# Side-chain replacements in a nanobody against a Spiroplasma PTS IIA component

The target was the cellobiose-specific IIA component of the Spiroplasma PTS system: MNEKIINVSMELIATSGNAKSLGLSAINMAKEGDFEKSKETLKEAKLELNKVHKIHAELISDEAGGEKLDISLLFIHSQDHLTSAIIILDLAEHLINLYSLNN

The starting binder was a nanobody (VHH): QVQLVESGGGLVQAGGSLRLSCAASGFTGSILAWHWYRQAPGKEREWVAAIYSSTGSTHYADSVKGRFTISRDNAKNTVYLQMNSLKPEDTAVYYCNVLIEEDDDTADEYWGQGTQVTVSA

The site was largely helical, with target Ala14, Asn18, Leu22 and Leu47 lying among the charged Glu11, Lys43, Glu44, Glu48 and Lys51. Residues are numbered sequentially along each chain, not by an antibody scheme. All structures were computed, and every verdict on binding is a prediction from a modeled interface, not a measurement. Each trial altered the best design so far, the incumbent, and was compared with it.

## 1. Y52F

In CDR2, binder Tyr52 hydrogen-bonded to target Asn18 and Glu48 and lay against both, as well as Leu22. With phenylalanine there, the design was a far poorer predicted binder and was dropped. No reliable pose emerged. The replacement removes only a hydroxyl, so its hydrogen bonds probably mattered in the starting interface.

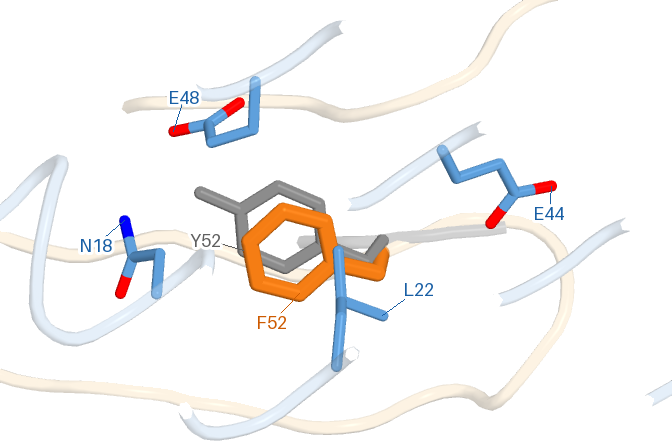
Y52F is shown with target Asn18, Leu22, Glu44 and Glu48, the old side chain in gray, the new in orange and target residues in blue. Dashes in these pictures mark polar contacts in a single prediction; the discussion ignores those that don't recur across predictions.

## 2. S54K/E101L

Binder Ser54 touched target Thr41 and hydrogen-bonded to Glu44 and, through backbone, Lys37. Binder Glu101, in CDR3, formed a salt bridge with target Lys43. Predicted affinity was much lower, and the incumbent stayed. The variant could not be placed with confidence. Leucine cannot keep the salt bridge and lysine may have crowded the serine's site, but their effects were not separated.

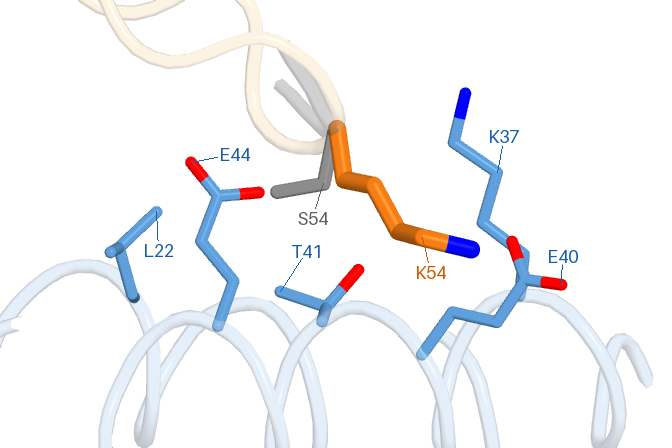
S54K is laid onto the earlier pose, near target Lys37, Thr41 and Glu44.

## 3. S53V/D105Y

Binder Ser53 only grazed target Glu44, while binder Asp105 paired with target Lys43. The replacements were computed to be strongly unfavorable and were discarded. No dependable complex was obtained. Loss of the charge pair is a plausible cause, though a branched valine might also have disturbed CDR2.

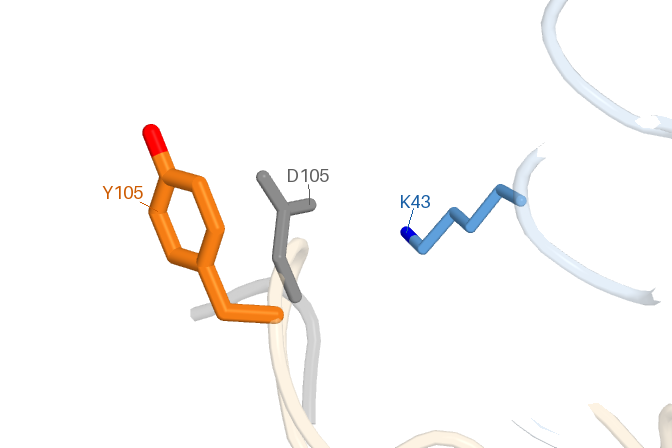
D105Y is shown beside target Lys43.

## 4. L32F/S57T

Leu32, in the binder's CDR1, rested on target Glu44 and Leu47, and binder Ser57 brushed target Leu22. The variant was predicted to bind more weakly and was not kept. Phe32 retained the leucine's partners and reached target Lys43, whereas Thr57 made no lasting contact. Binder Tyr37 gained packing on target Lys51, and binder Ser54 a hydrogen bond to target Thr41. These contacts do not explain the decline.

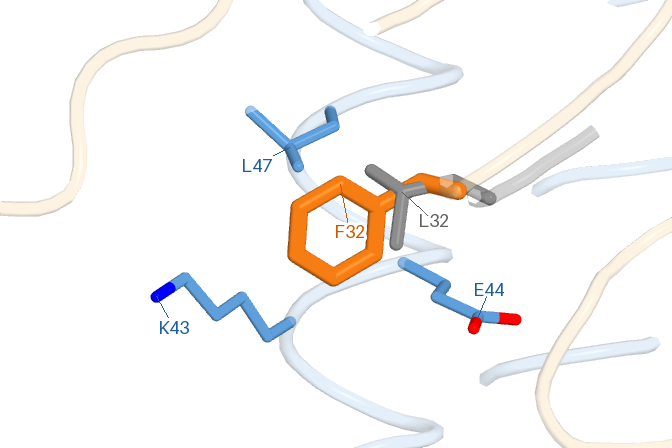
L32F is shown with target Lys43, Glu44 and Leu47.

## 5. D105E

Binder Asp105, salt-bridged to target Lys43, was lengthened by one methylene group. Predicted affinity was essentially unchanged, and the incumbent stood. Glu105 merely skimmed target Leu47 and Asn50, but neighboring binder Asp104 took over the bridge, which may have compensated. A separate bridge, from binder Lys43 to target Glu3, disappeared.

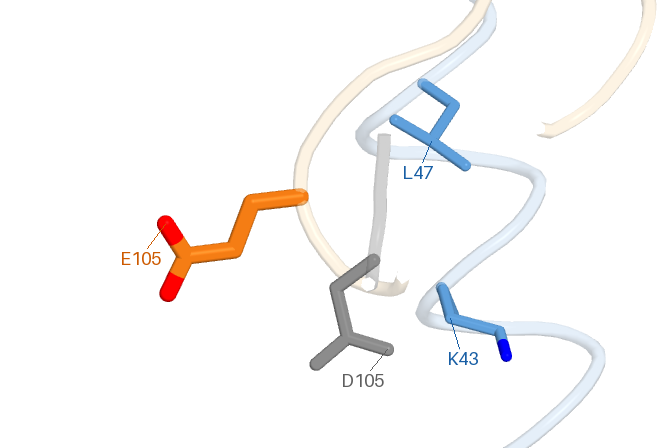
D105E is shown with target Lys43 and Leu47.

## 6. Y52M

Methionine replaced binder Tyr52, the partner of target Asn18, Leu22 and Glu48. This was predicted to be very harmful and was rejected. The pose was uncertain. A flexible thioether offers neither a flat ring nor a hydroxyl, so both packing and hydrogen bonding may have suffered.

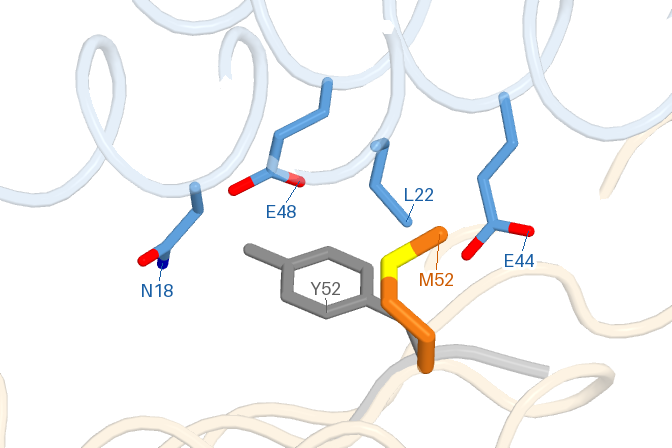
Y52M is laid onto the earlier pose, among target Asn18, Leu22, Glu44 and Glu48.

## 7. T55S/D105W

Binder Thr55 leaned on target Leu22, and binder Asp105 bridged to target Lys43. The double replacement gave a much poorer predicted binder, leaving the incumbent in place. No trustworthy pose was found. Serine lacks a methyl group that may serve the leucine contact, and tryptophan trades charge for bulk; either could have contributed.

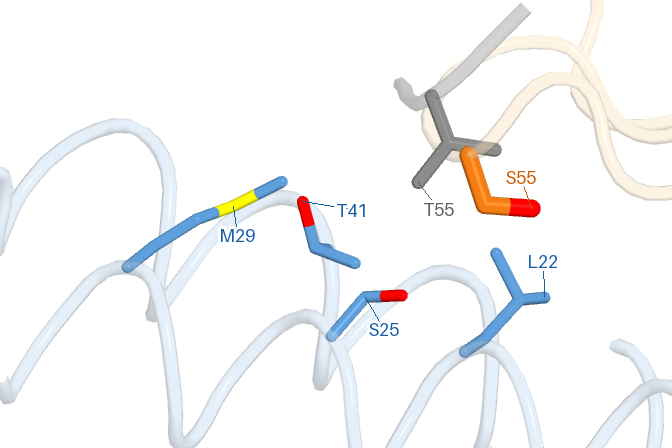
T55S is shown with target Leu22, Ser25, Met29 and Thr41.

## 8. T55M

Binder Thr55, against target Leu22, was next replaced alone. Predicted affinity was lower, so threonine remained. Met55 reached target Ser25 and Met29 instead of Leu22, and binder Leu32 lost its packing on target Glu44. New contacts from binder Ser54 to target Thr41 and from binder Glu101 to target Lys43 apparently did not compensate. Methionine may simply have been too long.

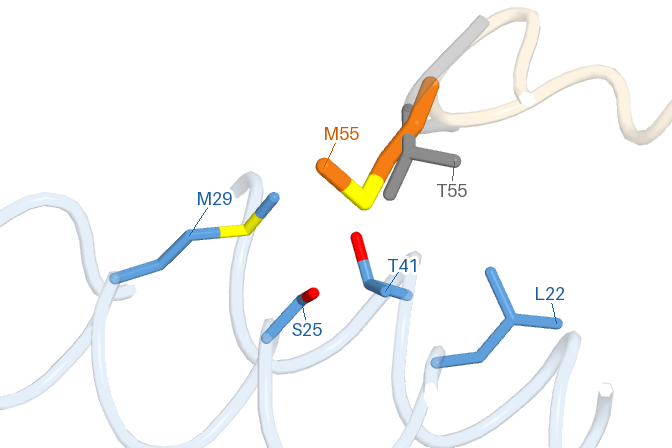
T55M is shown with target Leu22, Ser25, Met29 and Thr41.

## 9. S54R/D108E

Binder Ser54 contacted target Lys37, Thr41 and Glu44, while binder Asp108 had no persistent partner. The variant was predicted to bind more tightly and became the incumbent. Arg54 lay against target Leu22 and formed a salt bridge with target Glu44. Glu108 stayed out of steady contact, and the bridge from binder Lys43 to target Glu3 was lost. Arginine, combining an aliphatic stem with a complementary charge, is the likelier contributor, although it was not tested alone.

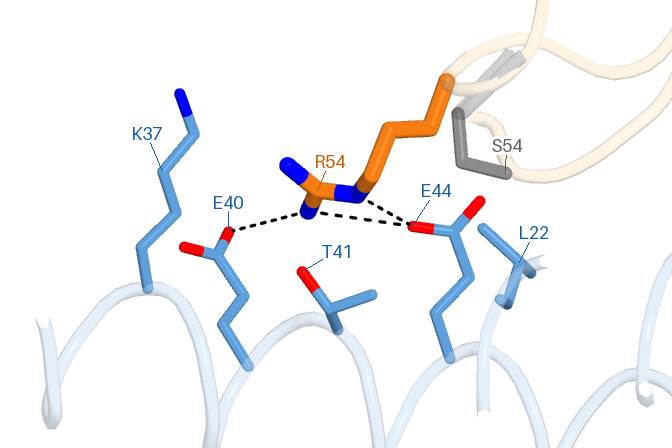
S54R is shown near target Leu22, Lys37, Thr41 and Glu44, with the old binder laid onto the new pose.

## 10. T55Y/T106S

Binder Thr55 now hydrogen-bonded to target Asn18 besides touching Leu22, and binder Thr106 grazed target Leu47. Together the replacements were computed to be highly unfavorable, and neither was kept. The binding geometry was unresolved. As with methionine, a large residue at position 55 may have fitted badly, but an effect of Ser106 cannot be excluded.

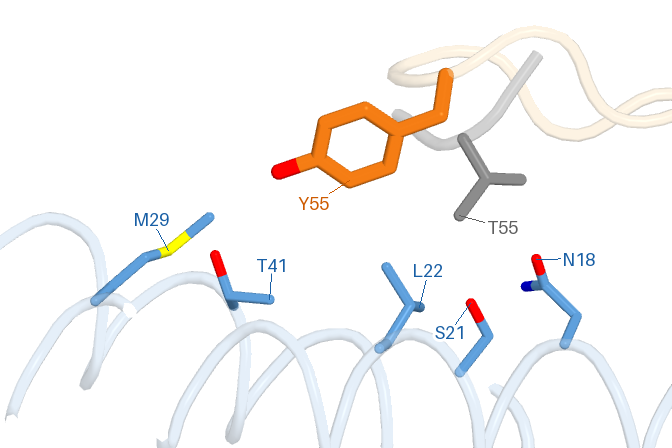
T55Y is laid onto the earlier pose, near target Asn18, Ser21, Leu22 and Met29.

## 11. Y52D/E109L

In the incumbent, Tyr52 hydrogen-bonded to target Thr15 and lay against Asn18 and Glu48, while binder Glu109 formed a salt bridge with target Lys51. The variant was predicted to bind far more weakly and was set aside. It had no convincing pose. Aspartate would put a negative charge near target Glu48 and leucine would remove a charge pair, so both were plausible liabilities.

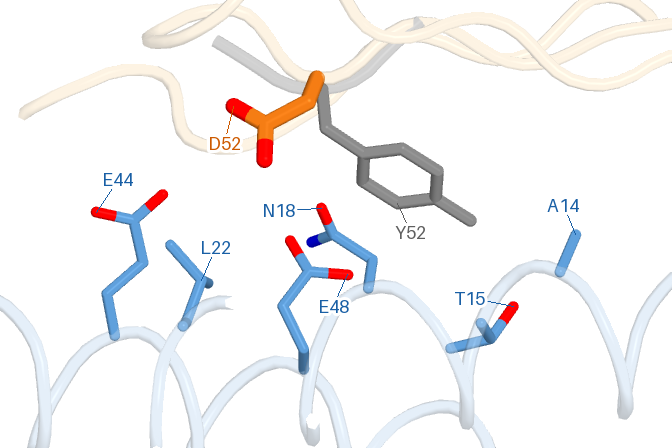
Y52D is laid onto the earlier pose, near target Thr15, Asn18 and Glu48.

## 12. L32I/E101D

Binder Leu32 touched target Glu44 and Leu47; binder Glu101 touched the same leucine and bridged to target Lys43. Predicted affinity was much lower, and the incumbent held. The complex could not be modeled reliably. Both replacements preserve chemical class, which suggests that branching at position 32, reach at position 101, or both mattered.

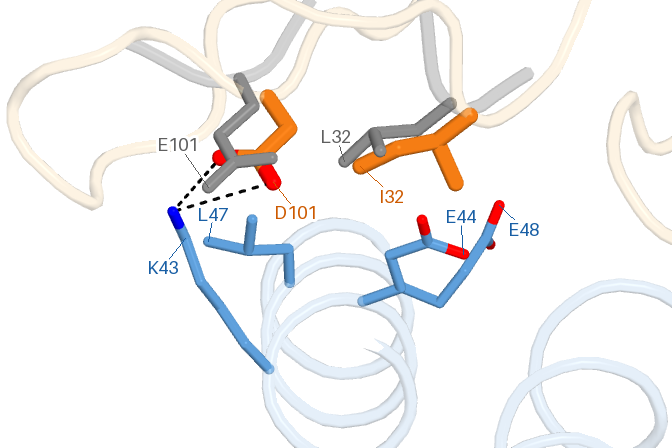
L32I/E101D is shown with target Lys43, Glu44, Leu47 and Glu48.

## 13. H35Y

His35, in the binder's CDR1, sat against target Lys51. Tyrosine was predicted to be helpful and was carried forward with S54R/D108E. Tyr35 kept that contact, and hydrogen bonds appeared from binder Ser57 to target Asn18 and from binder Asn97 to target Lys51. The benefit may have been indirect, with the larger ring settling other polar groups into better positions.

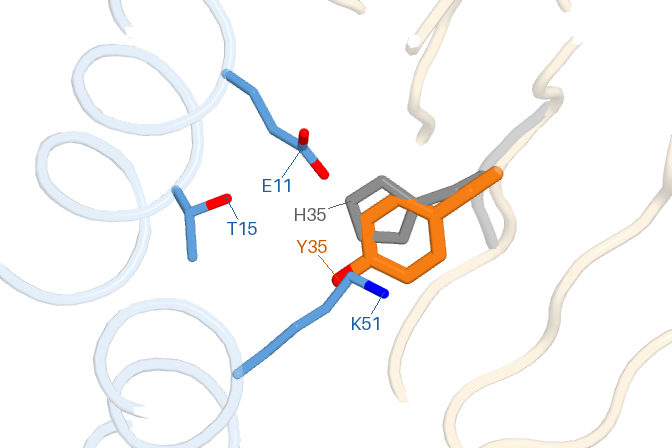
H35Y is shown with target Glu11, Thr15 and Lys51.

## 14. D105W

Binder Asp105 both packed against target Lys43 and paired with its charge. The tryptophan variant was a poorer predicted binder and was not retained. Trp105 made only glancing contact with target Leu47. Binder Ser57 lost its bond to target Asn18, although binder Glu109 gained a bridge to target Lys54. Unlike in trial 5, no neighboring acid stepped in at target Lys43, which may account for the difference.

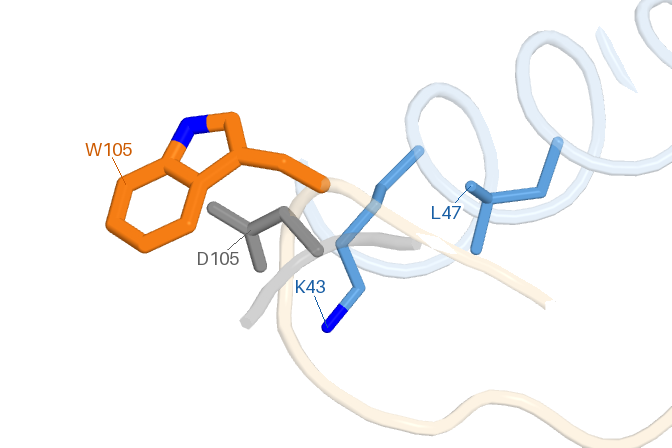
D105W is shown with target Lys43 and Leu47.

## 15. R54T/D104E

Binder Arg54 touched target Leu22 and bridged to target Glu44, whereas binder Asp104 had no stable contact. The pair was predicted to be very harmful and was dropped. Thr54 hydrogen-bonded to target Glu44 and touched Lys37. Glu104 scarcely reached target Lys43, and binder Asp105 lost both its packing and its bridge to that lysine. This disruption of CDR3 may have been costly, but the trial alone could not apportion the loss.

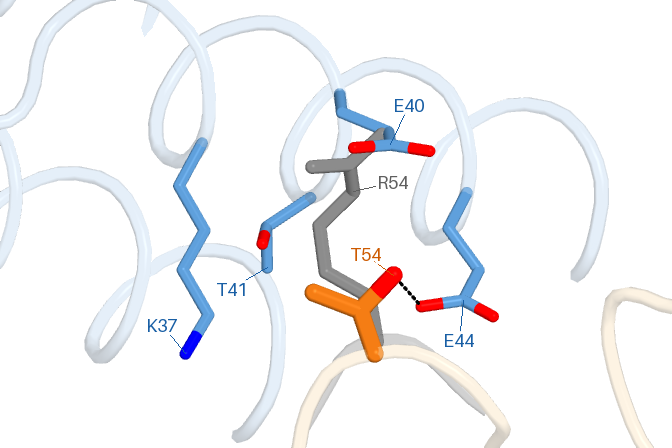
R54T is shown near target Lys37, Glu40, Thr41 and Glu44, with the old binder laid onto the new pose.

## 16. Y52F/R54T

Binder Tyr52 hydrogen-bonded to target Thr15 and rested on Asn18 and Glu48, while binder Arg54 engaged target Leu22 and Glu44. Predicted affinity was higher, and the variant became the incumbent. Phe52 packed against target Thr15, Asn18 and Glu48. Thr54 kept the contact with target Leu22 and hydrogen-bonded to target Glu44.

Both replacements had appeared in far poorer predicted binders, so context evidently mattered. Tyr52 no longer hydrogen-bonded to target Asn18 and Glu48 as it had at the start, and binder Thr55 and Ser57 now bonded to that asparagine, perhaps making the hydroxyl dispensable. The result also cast suspicion on D104E in trial 15, though neither replacement here can be credited alone.

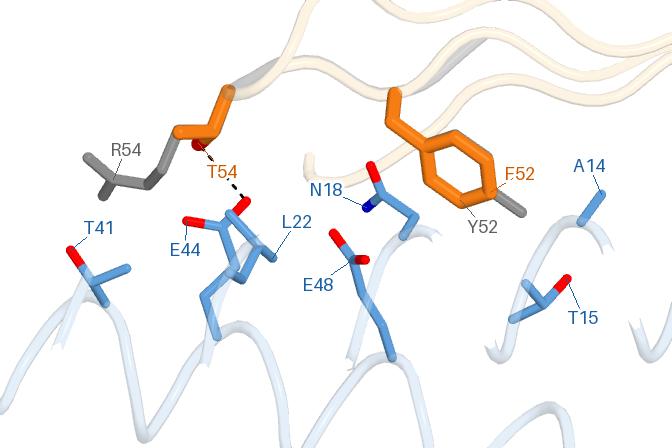
Y52F/R54T is shown with target Thr15, Asn18, Leu22, Glu44 and Glu48.

## The final design and what the target favors

The best design came from trial 16. It carried H35Y/Y52F/S54T/D108E relative to the start and was a far better predicted binder, with a confidently modeled interface.

Its sequence was: QVQLVESGGGLVQAGGSLRLSCAASGFTGSILAWYWYRQAPGKEREWVAAIFSTTGSTHYADSVKGRFTISRDNAKNTVYLQMNSLKPEDTAVYYCNVLIEEDDDTAEEYWGQGTQVTVSA

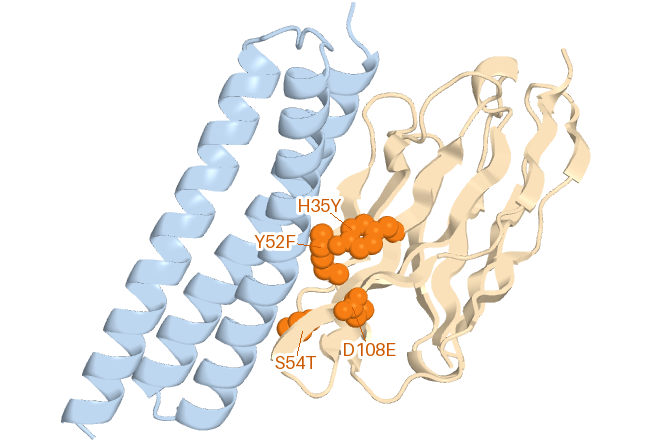
The final complex is shown with the target in pale blue, the binder in pale orange and side chains that differ from the start as orange spheres.

The predictions favored CDR3 acids facing the target's lysines: binder Glu101 and Asp105 at target Lys43, and binder Glu109 at target Lys51. They also favored leucine at binder position 32, against target Leu47, and tyrosine at 35, against target Lys51. In the framework, binder Tyr37 bonded to target Glu11 and Lys51, and binder Trp47 covered target Met10, Glu11 and Ala14, but neither was varied.

In CDR2, the predictions favored an aromatic ring at 52, with phenylalanine succeeding only alongside other replacements. Position 54 suited arginine or threonine when it engaged both target Leu22 and Glu44, while compact Thr55 and Ser57 supplied hydrogen bonds to target Asn18. The changes to avoid, several seen only in pairs, were nonaromatic residues at 52, large ones at 55 or 105, reshaped side chains at 32 or 101, and any that left target Lys43 or Lys51 with fewer acidic partners.